# Nanobody design against a Dinoroseobacter TrkA C-terminal domain

The target is a TrkA C-terminal domain-containing protein from Dinoroseobacter.

Target sequence: MTLPETFPAGKVSGLDLPRDTRPVARIRDGVEALADPETELCPGDCLLLAGTPDALETAAKALKDA

Starting nanobody, numbered sequentially: QVQLQESGGGLVQAGGSLRLSCAASGNTDGIVADGWYRQAPGKEREFVAGIYRGVLTIYADSVKGRFTISRDNAKNTVYLQMNSLKPEDTAVYYCAVRVRLEPGGDGRITYWGQGTQVTVSS

In silico complex, binder last:
């Protein structure tokens, strides 16, 4: 999913995702990076998540309002 | 219209703790995000912590592990528990809420509190 323009830029370690989800990768300009704790996330990045279908929907809605 | 009332700021020694509160009143049904920001003298306002849709929290790198954001939905109040305070945490802390203008719509508006001073002495 694409991070909104209002997203507070920062490291993956700053995210506390809802239960049953985890970050997998950041895709920026077609380049994929693992979502390690030090990986930077900025507005417009695509964040790949893993989790149950319900948990993914919940996390996506929340990230869209970040 | 949403009104925000901050409280809990003050003077504390380094290593100490404070808990900030931000009570929202008025038309609060559309609140989708709550956040804390801070501004030290001569600096730009910076993000501290946010809670989004009640389920996602984000922390700035400088406060992760020391600060905890939480929300009491019944009271429409968001809290910032600040532990292990450092002099560099000294700033005016602002709460903010993002409100959906219409159900199902894309419009958002942000309301800001007046700010509360936090001073951490060494």
């Amino acid at each position: 999913m694409t991070l909104p323009e209002t997203f507070p830029a920062g490291k993956v370690s700053g995210l506390d995702l809802p239960r049953d989800t985890r970050p997998v990768a950041r895709i920026r300009d077609g380049v994929e990076a693992l979502a390690d704790p030090e990986t930077e996330l900025c507005p417009g990045d695509c964040l790949l998540l893993a989790g149950t279908p319900d948990a993914l929907e919940t996390a996506a809605k929340a990230l869209k309002d970040a | 219209q949403v009104q925000l009332q901050e409280s809990g700021g003050g003077l504390v020694q380094a290593g100490g703790s404070l808990r900030l509160s931000c009570a929202a009143s008025g038309n609060t049904d559309g609140i989708v995000a709550d956040g804390w920001y801070r501004q030290a003298p001569g600096k730009e306002r910076e993000f501290v912590a946010g809670i989004y849709r009640g389920v996602l929290t984000i922390y700035a790198d400088s406060v992760k592990g020391r600060f905890t954001i939480s929300r009491d939905n019944a009271k429409n109040t968001v809290y910032l528990q600040m532990n292990s305070l450092k002099p560099e945490d000294t700033a005016v802390y602002y709460c903010a809420v993002r409100v959906r203008l219409e159900p199902g719509g894309d419009g958002r508006i942000t309301y800001w509190g007046q700010g509360t001073q936090v001073t951490v002495s060494s």

All structures and binding effects here are model predictions, and experiments might show otherwise.

## CDR2 and its partners

Round 1 makes the binder mutations R53W and T57R. R53 lies against target A62 and forms a salt bridge with D65, while T57 hydrogen-bonds to target D16, including backbone to backbone. The variant is predicted to bind more weakly than the parent sequence, the best design so far. No reliable pose emerges, so neither mutation can be singled out.

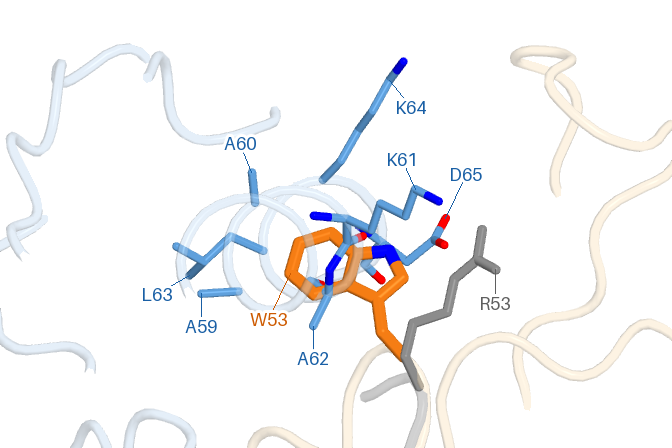
R53W overlaid on the parent pose near target A62 and D65, with the old side chain gray, the new one orange and target residues blue. Throughout, dashed lines are the polar contacts of just the one model drawn; a bond that most other predictions lack is treated as absent in the text.

Round 2 tries L56G and Y59E. L56 nestles among target L15, L17, P18, A62 and L63, and Y59 makes a backbone hydrogen bond with target G14. With both in place, predicted binding is weaker than the parent's. The pose is uncertain, but glycine plausibly leaves a hydrophobic patch uncovered.

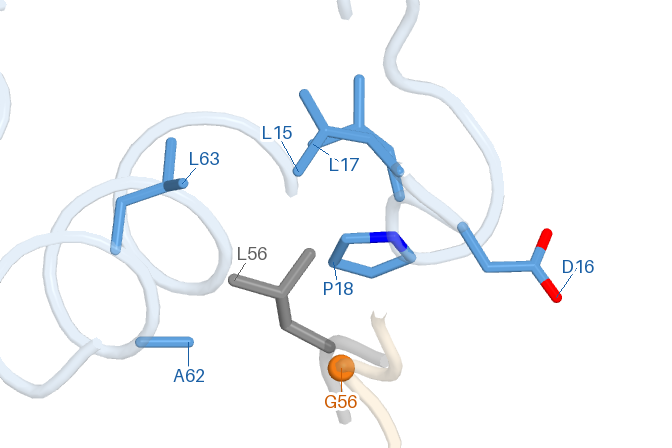
L56G overlaid on the parent pose near target L15, L17, P18, A62 and L63.

## The residues around target D65

Round 3 pairs R108Y with I109R in CDR3. R108 forms a salt bridge with target D65, and I109 has no stable contact. In this variant, the modelled interaction is weakened. No dependable pose results, though tyrosine cannot replace the charge pair, and an arginine one position along may not reach it.

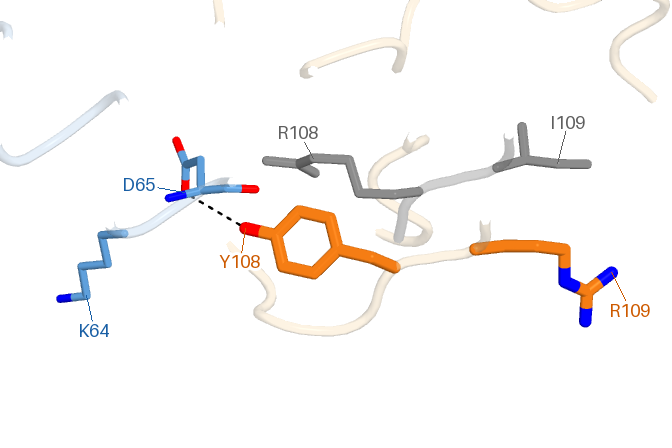
R108Y and I109R near target K64 and D65.

Round 4 combines V32L and R108A. Both old residues meet target D65, V32 by packing from CDR1 and R108 through its charge. Predicted binding goes down. The complex is unresolved, but a second loss without R108 suggests that its salt bridge matters.

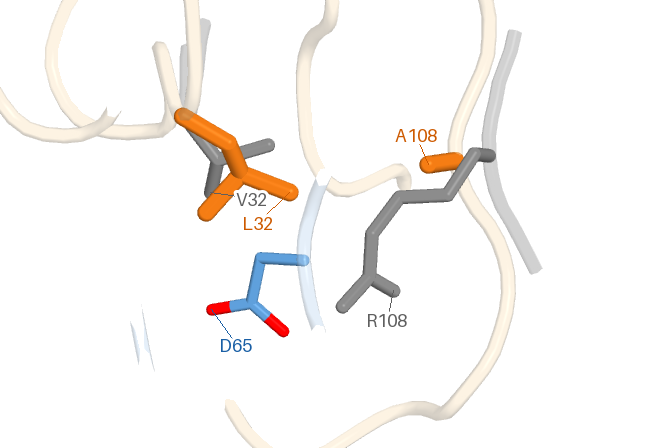
V32L and R108A near target D65.

Round 5 tests V32K and R53W, replacing the valine against target D65 and an arginine paired with it. The mutations produce weaker computed binding. Lysine could in principle supply the lost charge, but without a trustworthy pose the cause stays open.

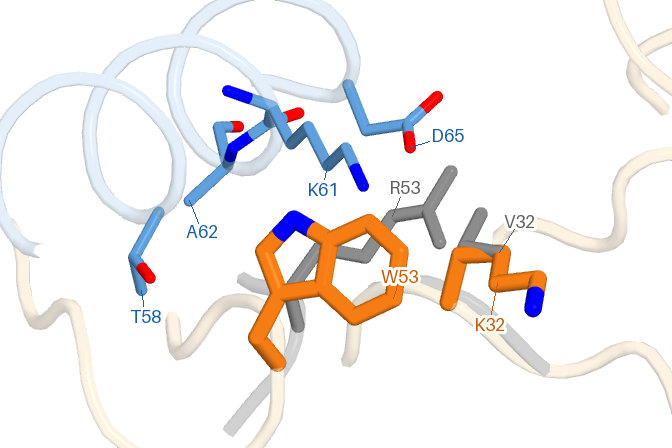
V32K and R53W overlaid on the parent pose near target K61, A62 and D65.

Round 6 makes R98N alone. This CDR3 arginine touches target T6 and hydrogen-bonds to the backbone of D65 and A66. Binding afterward is predicted to be weaker. The variant has no convincing pose; asparagine is probably too short to reach the target's acidic end, and it lacks a positive charge.

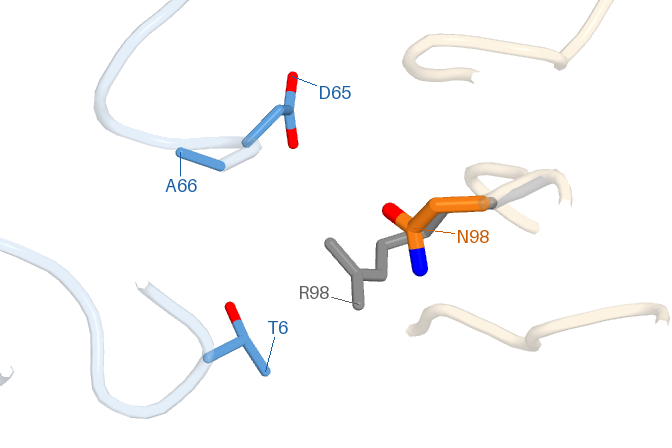
R98N overlaid on the parent pose near target T6, D65 and A66.

Round 7 brings together T57R, at the contact with target D16, and R98K, at the contact with target T6, D65 and A66. Against the parent, the variant is predicted to bind more tightly. R57 keeps the backbone bond to D16 and adds packing and a salt bridge there. K98 keeps the backbone bonds and hydrogen-bonds to T6. Both place long, positive side chains beside acidic sites, so either may contribute, and both enter the parent sequence.

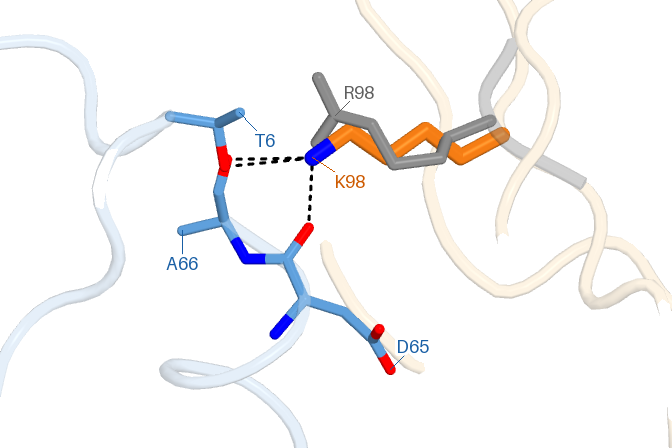
R98K near target T6, D65 and A66.

## CDR2 along the target's last helix

Round 8 tries R53W with L101P. R53 contacts target A62 and D65, while L101 in CDR3 has no lasting contact. With these in place, predicted binding is much weaker than the parent's. No clear pose is found. Proline may distort CDR3, but its effect is not isolated.

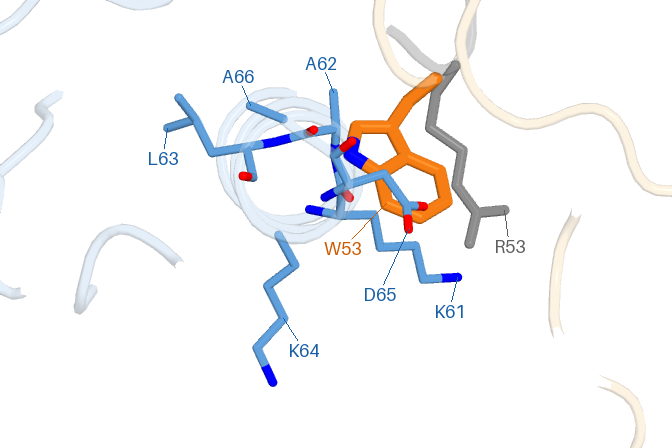
R53W overlaid on the parent pose near target K61, A62 and D65.

Round 9 makes Y52K and K98S. Y52 covers target A62, D65 and A66, and K98 bonds to target T6 and the backbone of D65 and A66. The modelled interaction is greatly weakened. Placement is unreliable, but losing both a broad ring and a long cation probably strips the grip on the helix end.

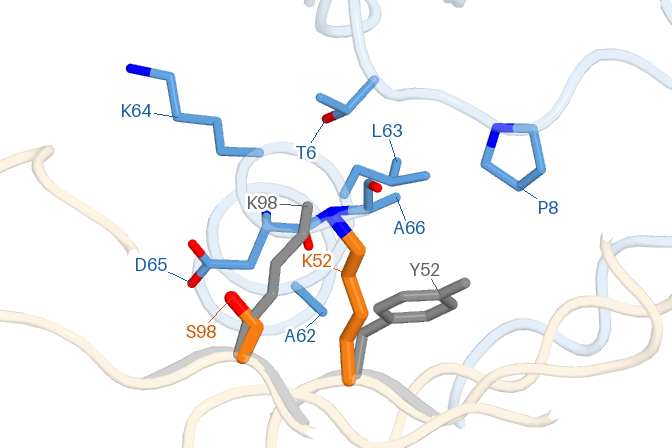
Y52K and K98S overlaid on the parent pose near target T6, A62, D65 and A66.

Round 10 changes the same two residues, with the same contacts, through Y52Q and K98L. Predicted binding drops sharply. Again no pose is credible. Glutamine offers less flat packing surface than tyrosine, and a leucine side chain cannot donate hydrogen bonds, so either could be responsible.

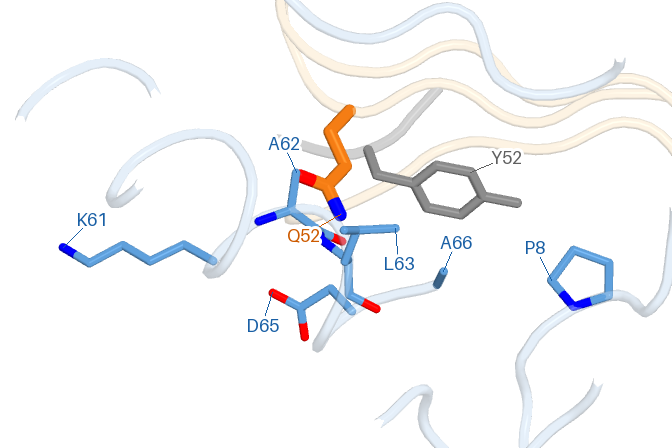
Y52Q overlaid on the parent pose near target A62, D65 and A66.

Round 11 introduces Y52W and L56Y. Y52 rests on target A62, D65 and A66, and L56 on target L17, P18, A62 and L63. The pair produces far weaker computed binding. The docking is uncertain, though two larger side chains may crowd the surface around A62.

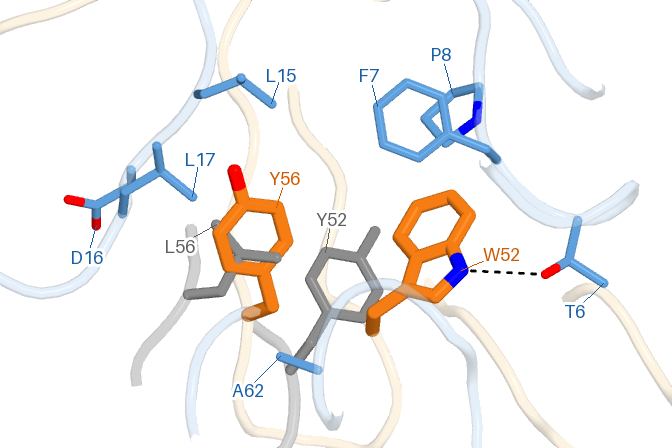
Y52W and L56Y near target L15, L17 and A62.

Round 12 combines R53W and L56V, changing the arginine on target A62 and D65 and the leucine on target L17, P18, A62 and L63. Binding afterward is predicted to be stronger. W53 spreads across target K61, A62 and D65 and hydrogen-bonds to D65, while V56 touches L17 and A62. The binder loses contacts from V32 to D65, V55 to P18 and K98 to T6.

R53W appears in three earlier losing variants, all with L56, so the smaller valine may let the ring settle against the helix. Those variants also carry other mutations, leaving this an inference. Both mutations are carried forward.

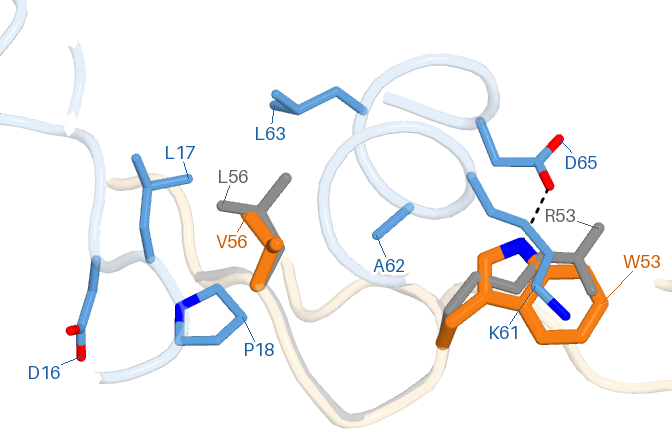
R53W and L56V near target L17, K61, A62 and D65.

Round 13 tests W53N and V56L. W53 covers target K61, A62 and D65, and V56 meets target L17 and A62. Relative to the parent, the variant is predicted to bind much more weakly, and it lacks a reliable pose. Leucine serves in earlier parents, which casts suspicion on asparagine: it has neither tryptophan's surface nor arginine's charge.

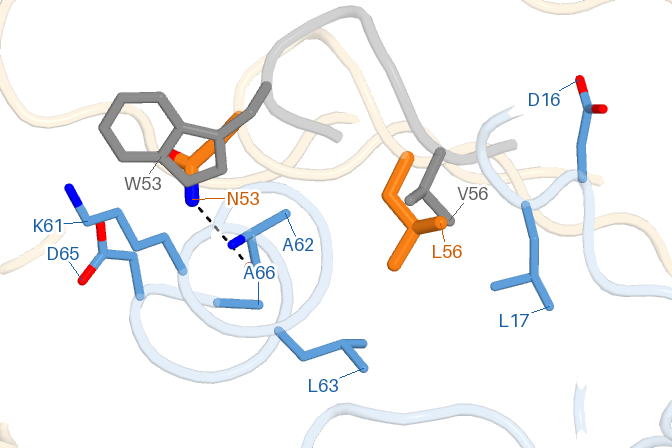
W53N and V56L near target L17, K61, A62 and D65.

## Backbone contacts and the CDR loops

Round 14 makes Y59F, at the residue whose backbone bonds to target G14. With it in place, predicted binding is stronger than the parent's. The backbone bond persists, and binder V32 regains its contact with target D65. The hydroxyl appears dispensable, although the contacts do not clearly explain the gain. F59 is kept.

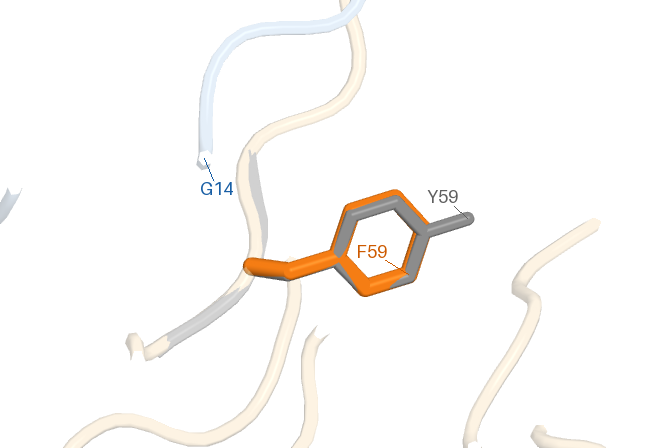
Y59F near target G14.

Round 15 pairs R100Q with I109E, at CDR3 positions with no stable target contact. The modelled interaction is strengthened. Neither new residue engages the target, and contacts from binder V32 to D65 and V56 to P18 drop out. The contacts offer no explanation, though the loop's shape or charge may matter. Both mutations join the parent.

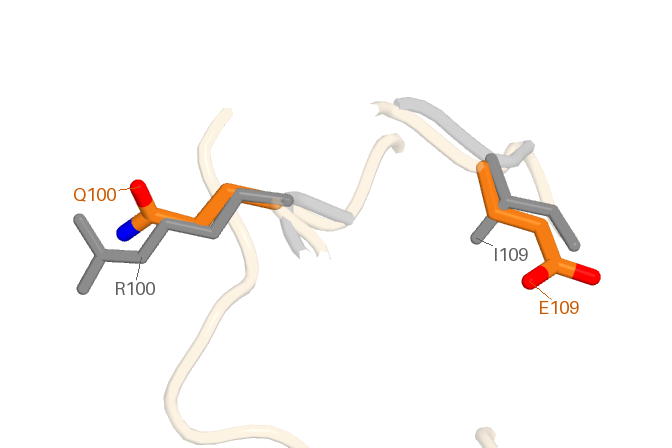
R100Q and I109E, with no target residue close enough to be drawn.

Round 16 tries R57Y and F59L. R57 packs against target D16 and bonds to its backbone, while F59 bonds to the backbone of target G14. Predicted binding falls steeply. Neither replacement holds a steady contact, suggesting that even backbone bonds depend on side chains that position CDR2 suitably.

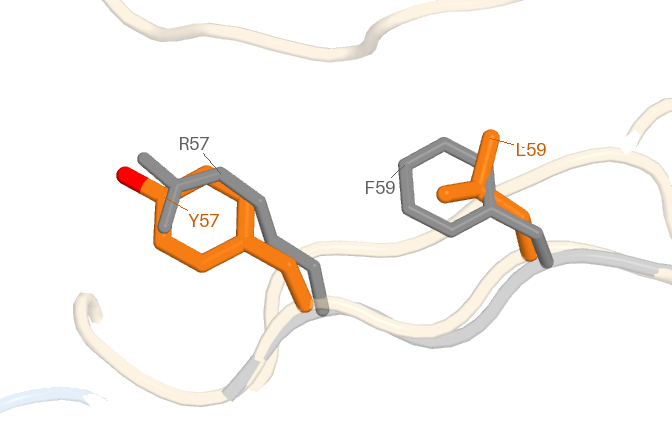
R57Y and F59L, with the parent overlaid on the new pose and no target residue close enough to be drawn.

Round 17 makes V55I and R108M. V55 touches target T58, and R108 forms its salt bridge with target D65. The result is much weaker computed binding, with no dependable pose. Isoleucine's extra bulk may contribute, but this is the third loss in which position 108 gives up its charge.

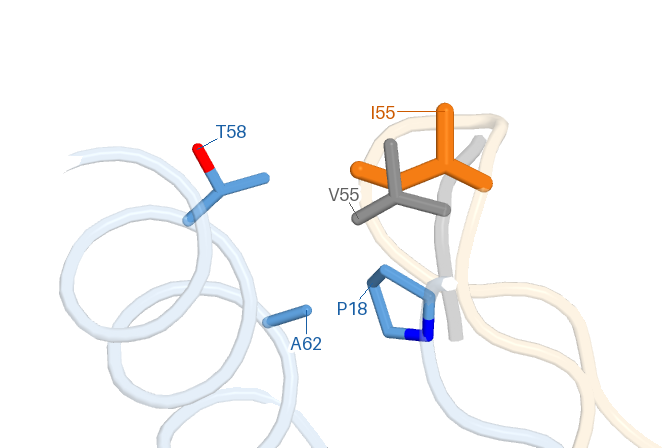
V55I overlaid on the parent pose near target P18, T58 and A62.

## The interface as a whole

The best design comes from round 15 and carries R53W, L56V, T57R, Y59F, R98K, R100Q and I109E. It has a confidently modelled interface and is predicted to bind far better than the start.

Final sequence: QVQLQESGGGLVQAGGSLRLSCAASGNTDGIVADGWYRQAPGKEREFVAGIYWGVVRIFADSVKGRFTISRDNAKNTVYLQMNSLKPEDTAVYYCAVKVQLEPGGDGRETYWGQGTQVTVSS

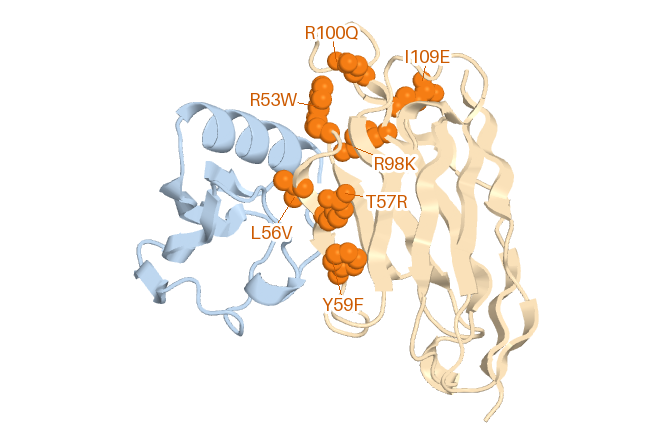
The final complex, with the target pale blue, the binder pale orange and the side chains that differ from the start as orange spheres.

The predictions favor long, positive side chains at binder positions 98 and 108, where lysine and arginine both pair with target D65 in the final model. Along the target's last helix they favor Y52 and W53 over A62 and D65, with compact valines at 55 and 56 meeting target T58, L17, A59 and A62.

On the target's G14 to D16 stretch, they favor the backbone bonds from binder R57 and F59, with phenylalanine preferred to tyrosine. Binder F47 and I58 provide hydrophobic cover around target P8, while binder D61 and K64 meet target K11 and S13; these positions remain untested.

The models argue against removing the charge at 98 or 108, replacing Y52, or putting glycine or a large ring at 56. Most of that evidence comes from paired mutations, and R53W shows that the same substitution can fare differently in different company.